# Fitting a minibinder to a PemK/MazF family toxin

This site on a type II toxin-antitoxin system PemK/MazF family toxin poses a mixed chemical problem. Aromatic and aliphatic side chains lie beside a histidine, charged groups and exposed backbone, so a binder has to cover greasy surface without depriving polar atoms of hydrogen bonds.

Target sequence: MNQIRTGDIFLVDFKADTSSNIIRGFRPAIVVKTSNNSPLIHLVPLSTSVRKKLNCFHIKITGYGLDKPSIALIEQICPMDKSKLGKKIGSISKKSELQHILNSVKHFFELDAA

Starting binder, a helical design of 76 residues: MTVEEKLEYAARKYPGNDNAANILAVRMLKTKEERRRAVEIMEERYAGRDPELLAGFKAYVDLMNMLQRQSEEAAA

Co-folded model of the target and the binder:
């Protein structure tokens, strides 16, 4: 497959049992971590449903090849085998927005320490 | 809590949900030394039994070490 980069958005089949049971089904996801020494990458799933109360770990994403405004669910980050990636939808090309997503991942893991 | 106690707490909190347990465990492991010790323990427990669980845990440790390095670079 072509090179996978942080910020890329892929369609992913979360039915494969290589990740948490929190997310299931075929959904777009943002790549937030790749590795040269492992087939595992970290994905943040996207949802078009906005019925839940939003918090600081729910980031609105519009554009970049997505058909609808979407919410990045930082708290549902999961590792996934690269082989589970489907079609590339696009990429978070605006660097400030990509950095915001990465900072939110960092805060998700660091903020619970307090 | 010791590193061992943190790992056991996370596993008990989310039985049958390895990703959630790994996330909780890694969030409780505050230092690089704790994460290193945790990998040693997990390797002893699971390398011959559940390599997928072990690989997923190690992937989160690598993510946390990367994020910590980025924070240190931003502060410098």
């Amino acid at each position: 497959m072509n090179q996978i980069r942080t910020g890329d958005i892929f369609l992913v089949d979360f039915k494969a049992d290589t990740s948490s049971n929190i997310i299931r089904g075929f959904r777009p996801a943002i790549v937030v971590k790749t590795s040269n020494n492992s087939p595992l990458i970290h994905l943040v799933p996207l949802s078009t449903s906005v019925r839940k109360k939003l918090n600081c770990f729910h980031i609105k994403i519009t554009g970049y090849g997505l058909d609808k405004p979407s919410i990045a669910l930082i708290e549902q980050i999961c590792p996934m085998d690269k082989s589970k990636l489907g079609k590339k939808i696009g990429s978070i090309s605006k660097k400030s927005e990509l950095q915001h997503i990465l900072n939110s991942v960092k805060h998700f893991f660091e903020l619970d320490a307090a | 809590m010791t590193v061992e106690e943190k790992l056991e707490y996370a596993a008990r909190k989310y039985p049958g949900n390895d990703n959630a347990a790994n996330i909780l465990a890694v969030r409780m492991l505050k230092t690089k030394e704790e994460r290193r010790r945790a990998v040693e323990i997990m390797e002893e427990r699971y390398a011959g039994r559940d390599p997928e669980l072990l690989a997923g845990f190690k992937a989160y440790v690598d993510l946390m070490n990367m994020l910590q390095r980025q924070s240190e670079e931003a502060a410098a």

All structures and outcomes here come from computational assessment of the interface, and none from experiment. Each variant makes swaps in the incumbent, the best binder so far, and replaces it only by ranking higher.

## Lys30Arg, Ala55Gly and Met64Phe

Q: In helix 4, Met64 rests on target Phe109 and Ala55 grazes target Leu40, while loop residue Lys30 has no regular partner. How does swapping all three fare?

A: The variant ranks lower, and its placement on the target is uncertain. A rigid ring may crowd target Phe109, or glycine may loosen the helix, but neither effect is isolated.

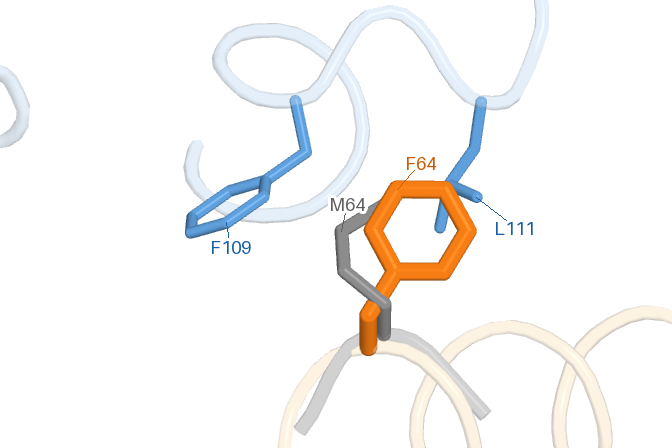
Met64Phe beside target Phe109 and Leu111, with the old side chain gray, the new one orange and target residues blue. These views use one predicted model apiece and draw its polar contacts as dashes; the text goes by what most predictions agree on, which may be fewer bonds.

## Ile23Leu, Lys30Glu and Ala59Leu

Q: Ile23 in helix 2 lies against target Phe108 and Phe109, and Ala59 in helix 4 skims target Leu40 and His42. What if both become leucine while Lys30 reverses charge?

A: The combination is predicted to be harmful. No reliable arrangement emerges, so crowding at binder position 59 is only one possible explanation.

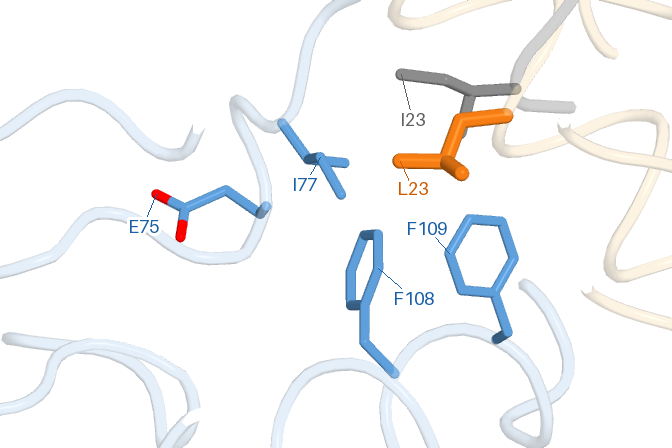
Ile23Leu with target Glu75, Ile77, Phe108 and Phe109.

## Arg27Trp, Ala55Lys and Met66Arg

Q: Arg27 in helix 2 hydrogen-bonds to the target's Phe108 backbone and touches its Phe109. In helix 4, Ala55 grazes target Leu40 and Met66 meets target Lys33. What do a large ring and two basic side chains do here?

A: They rank lower together, without a dependable model of the complex. Tryptophan may forfeit the backbone bond, and Arg66 may repel target Lys33.

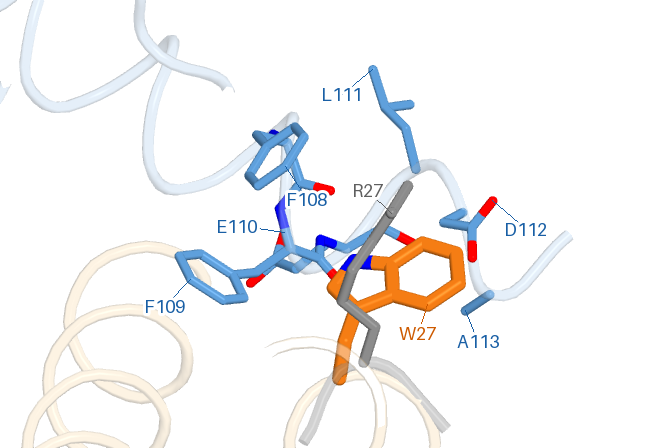
Arg27Trp, overlaid on the earlier design's pose, with target Phe108 through Ala113.

## Gly16Thr

Q: Gly16 sits in a loop with no lasting hold on the target. Does threonine matter there?

A: The swap is predicted to be helpful and enters the incumbent. Thr16 finds no consistent partner in this model either, so contacts do not explain the gain. It may restrict the loop's flexibility.

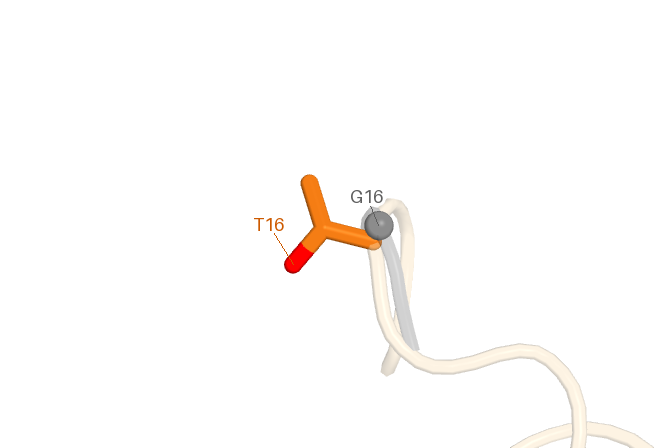
Gly16Thr, with no target residue near enough to draw.

## Glu8Asp

Q: Glu8 in helix 1 also lacks a regular target partner. What happens when it shortens but keeps its charge?

A: This variant ranks lower. Asp8 gains no contact, leaving the cause unclear, although aspartate generally suits helices less well than glutamate.

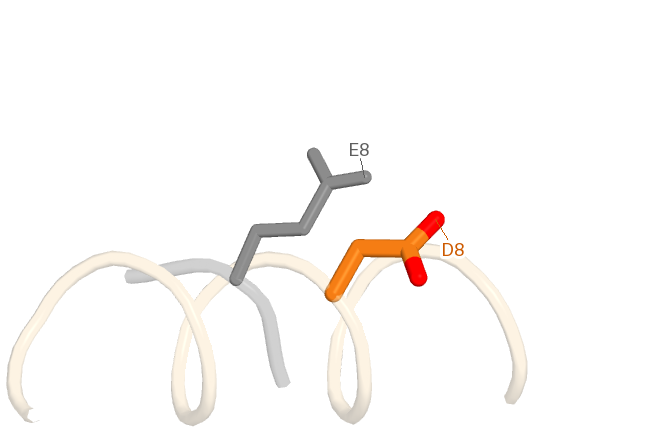
Glu8Asp, with no target residue within drawing range.

## Glu8Asp, Ala47Gly and Tyr60His

Q: Tyr60 in helix 4 touches the target's His42, Pro79 and Phe109 and hydrogen-bonds to its Ile77 backbone. Neither Glu8 nor loop residue Ala47 engages the target. How do these swaps combine?

A: The variant ranks higher, and all three carry forward. His60 hydrogen-bonds to target His42 while still touching Pro79 and Phe109. Binder Leu24, Ala59 and Leu63 gain contacts with target Ala113, Pro79 and Phe109, respectively, though binder Ile23 leaves Phe109 and Ala59 leaves Leu40. The new polar pairing is a plausible cause, but it is not tested alone.

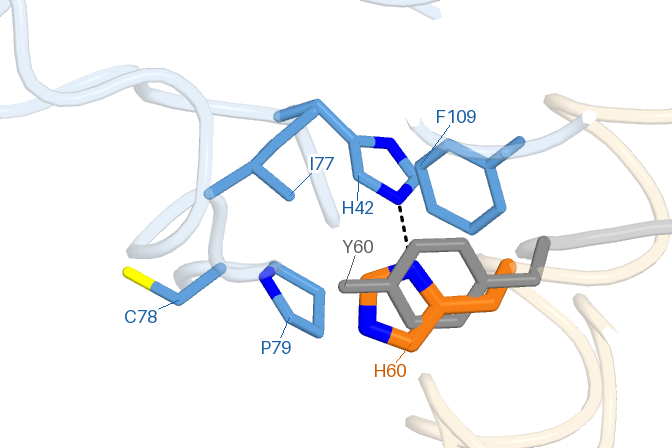
Tyr60His among target His42, Ile77, Pro79 and Phe109.

## Asn19Phe, Leu24Ile and Arg27Lys

Q: In helix 2, Asn19 hydrogen-bonds to the target's Ile77 backbone and touches its Cys78. Leu24 meets target Ala113, and Arg27 spans target Phe108, Phe109 and Ala113. What follows from changing all three?

A: The result ranks far lower. Phe19 touches target Pro79 but loses the backbone bond, while Ile24 and Lys27 both let go of target Ala113. Lys27 keeps the bond to target Phe108, making binder position 19 a likelier culprit.

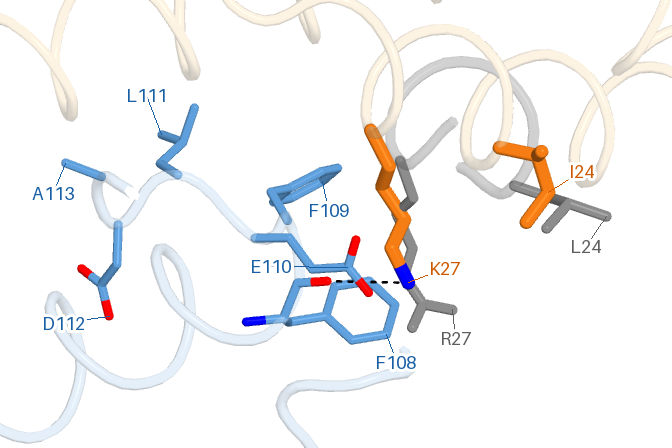
Arg27Lys and Leu24Ile beside target Phe108 through Ala113.

## Asn19Asp

Q: Can aspartate, with almost the same shape, stand in for Asn19 against target Ile77 and Cys78?

A: This swap is predicted to be very harmful. Asp19 only brushes target Ile77, Cys78 and Pro79, and the hydrogen bond disappears. Asparagine's amide can donate a hydrogen bond and a carboxylate cannot, suggesting that the target backbone needs a donor here.

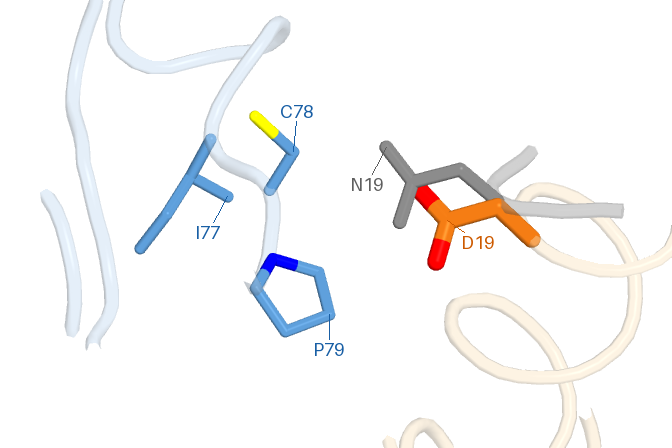
Asn19Asp next to target Ile77, Cys78 and Pro79.

## Leu67Gln

Q: Leu67 in helix 4 leans on target Val105 and Lys106. How does a polar replacement fare?

A: It is predicted to be harmless, ranking about level, so Leu67 stays. Gln67 retains contact with target Lys106 alone, which suggests that the Val105 contact contributes little.

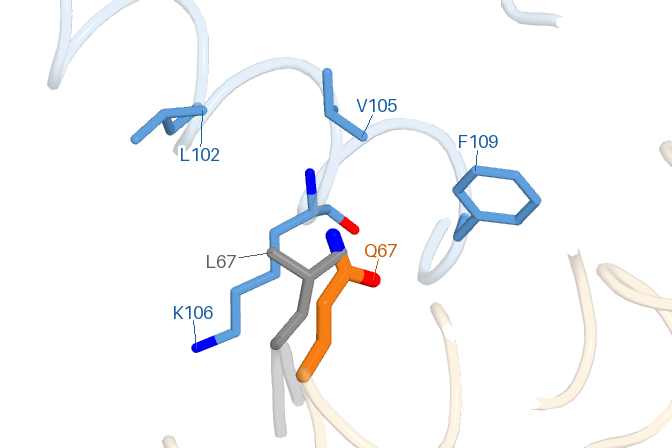
Leu67Gln with target Leu102, Val105, Lys106 and Phe109.

## Thr16Gly, Leu24Ala and His60Tyr

Q: In the incumbent, Thr16 grazes target Asp17, Leu24 touches target Ala113, and His60 bonds to target His42. What comes of restoring two starting residues and trimming Leu24?

A: The variant ranks far lower. Gly16 and Ala24 lose their contacts, and Tyr60 trades the target His42 bond for the Ile77 backbone. Binder Leu63 also slips off target Phe109. New salt bridges to target Glu110 apparently fail to compensate, though no single swap can be blamed.

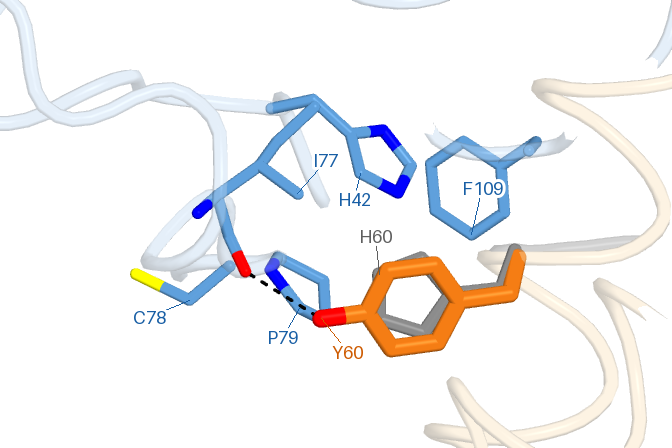
His60Tyr among target His42, Ile77, Pro79 and Phe109.

## Arg27Lys

Q: Arg27 bonds to the target's Phe108 backbone and lies along its Phe108, Phe109 and Ala113. What does lysine do on its own?

A: It ranks higher and joins the incumbent. Lys27 preserves the bond and the contacts with target Phe109 and Ala113. Elsewhere, binder Ala59 gains target Leu40 and binder Val26 loses target Phe109. These shifts do not clearly explain the gain, but the result points to the other swaps as the cause of the earlier drop involving Lys27.

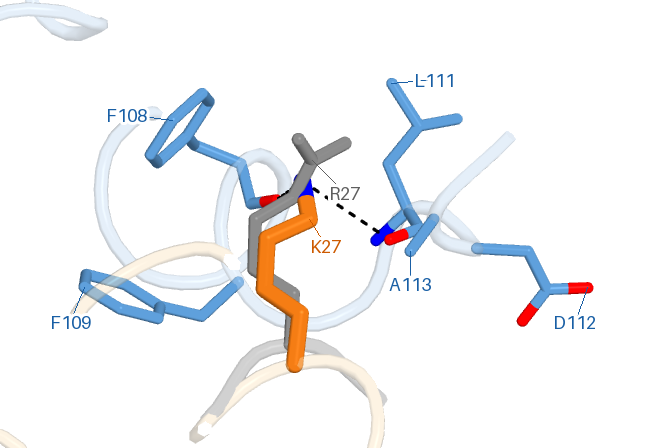
Arg27Lys near target Phe108, Phe109 and Ala113.

## Lys13Arg, Thr16Gly and Leu29Met

Q: Lys13 in helix 1 just reaches target Ala114, Thr16 now hydrogen-bonds to target Thr18, and loop residue Leu29 has no regular partner. What does replacing them do?

A: The ranking is essentially unchanged, and the incumbent stands. None of the new residues holds on to the target. The Thr16 bond therefore seems dispensable, unless the other swaps offset its loss.

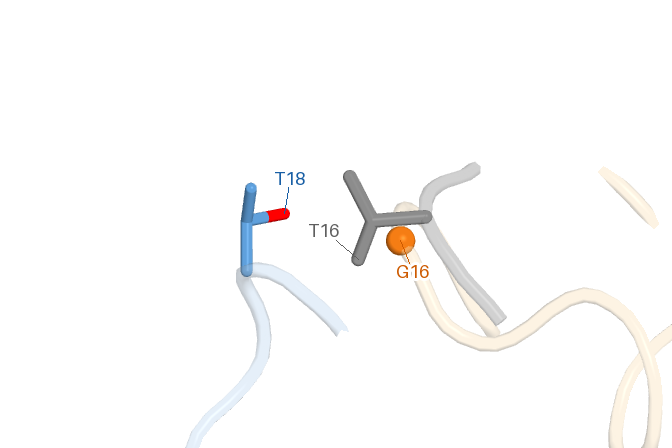
Thr16Gly beside target Thr18.

## Thr16Tyr, Lys30Ser and His60Gln

Q: Thr16 bonds to target Thr18, Lys30 now forms a salt bridge with target Asp112, and His60 engages target His42 and Pro79. How does this trio of swaps rank?

A: It ranks lower. Gln60 keeps the hydrogen bond to target His42 but leaves Pro79, while Tyr16 and Ser30 lose their partners. These losses may outweigh a new bond from the binder's Ala59 backbone to target His42.

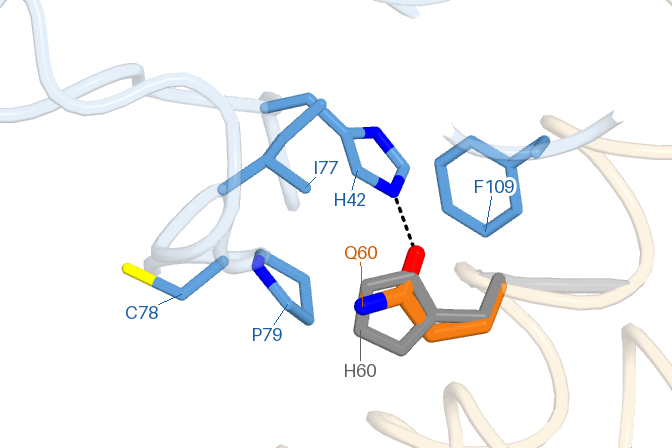
His60Gln with target His42, Ile77, Pro79 and Phe109.

## Leu63Asn

Q: Leu63 in helix 4 nestles among target Lys33, His42 and Phe109. Can a polar side chain of similar size serve?

A: The swap is predicted to be severely harmful, and the binder can no longer be placed reliably. This spot probably needs nonpolar bulk, since burying an amide without hydrogen-bond partners is costly.

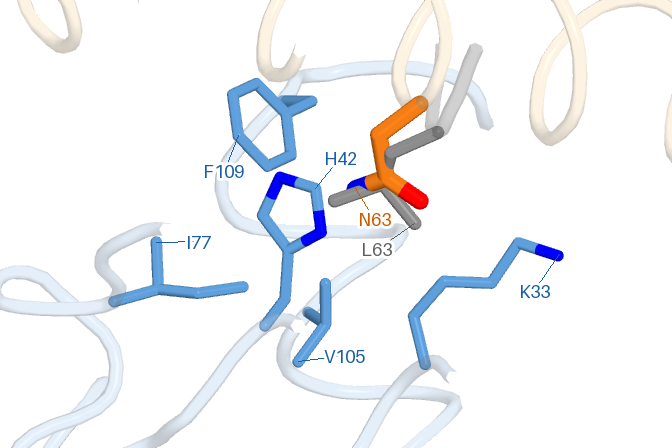
Leu63Asn amid target Lys33, His42 and Phe109.

## Lys30Arg, Glu52Gly and Leu63Ile

Q: Lys30 pairs with target Asp112, Glu52 in helix 4 has no lasting contact, and Leu63 meets target Lys33, His42 and Phe109. What do two conservative swaps and a glycine achieve?

A: Together they are predicted to be harmful. Ile63 keeps the same neighbours, while Arg30 loses the salt bridge and merely skims target Glu110. That loss could be responsible, as could a helix weakened by glycine and beta-branched isoleucine.

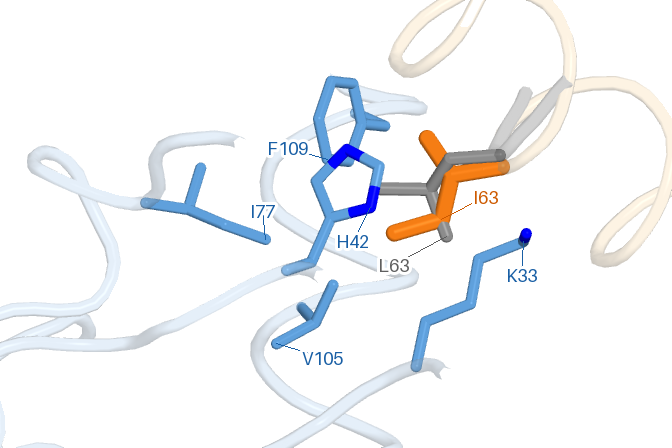
Leu63Ile amid target Lys33, His42 and Phe109.

## Lys27Arg, Gly56Ser and His60Asn

Q: Lys27 bonds to the target's Phe108 backbone, Gly56 in helix 4 grazes target Leu40 and Pro79, and His60 engages target His42 and Pro79. Where does this variant land?

A: It ranks higher and becomes the incumbent. Asn60 keeps both the target His42 bond and the Pro79 contact, and Ser56 still touches only lightly. Arg27 adds packing against target Phe108, and binder Val26 returns to target Phe109. Serine may steady the helix, or asparagine may fit better, but the contributions cannot be separated.

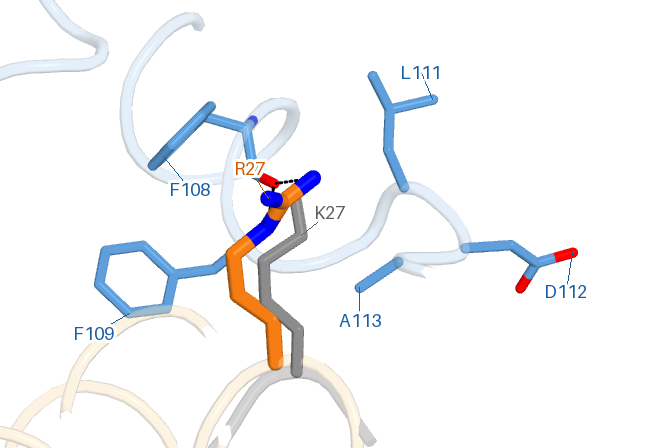
Lys27Arg near target Phe108, Phe109 and Ala113.

## The resulting design

The best design carries Glu8Asp, Gly16Thr, Ala47Gly, Gly56Ser and Tyr60Asn. It ranks far higher than the start, and its interface is predicted with confidence.

Final sequence: MTVEEKLDYAARKYPTNDNAANILAVRMLKTKEERRRAVEIMEERYGGRDPELLASFKANVDLMNMLQRQSEEAAA

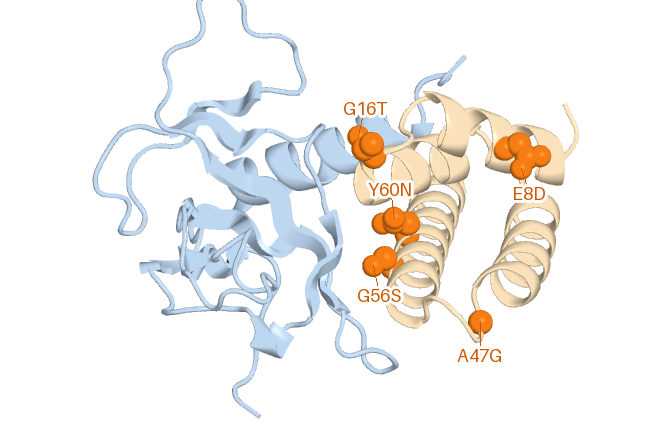
The whole complex, with the target pale blue, the binder pale orange and side chains that differ from the start as orange spheres.

## What this target wants

The predictions favor nonpolar coverage of target Phe109 from helices 2 and 4, supplied by binder Ile23, Val26, Leu63, Met64 and Leu67. Leucine is preferred at position 63, whereas position 67 tolerates glutamine.

Around that patch, they favor well-matched hydrogen bonds. Binder position 19 calls for a donor, asparagine, facing the target's Ile77 backbone. Position 27 takes lysine or arginine to reach the target's Phe108 backbone, with lysine ahead in the only isolated comparison. At position 60, the higher-ranking designs carry histidine or asparagine, which bond to target His42 while touching Pro79, although neither is tested alone.

The clearest things to avoid are aspartate at binder position 19 and asparagine at 63. Combined swaps also caution, less firmly, against aromatic rings at 19, 27 and 64 and against adding glycine within helix 4.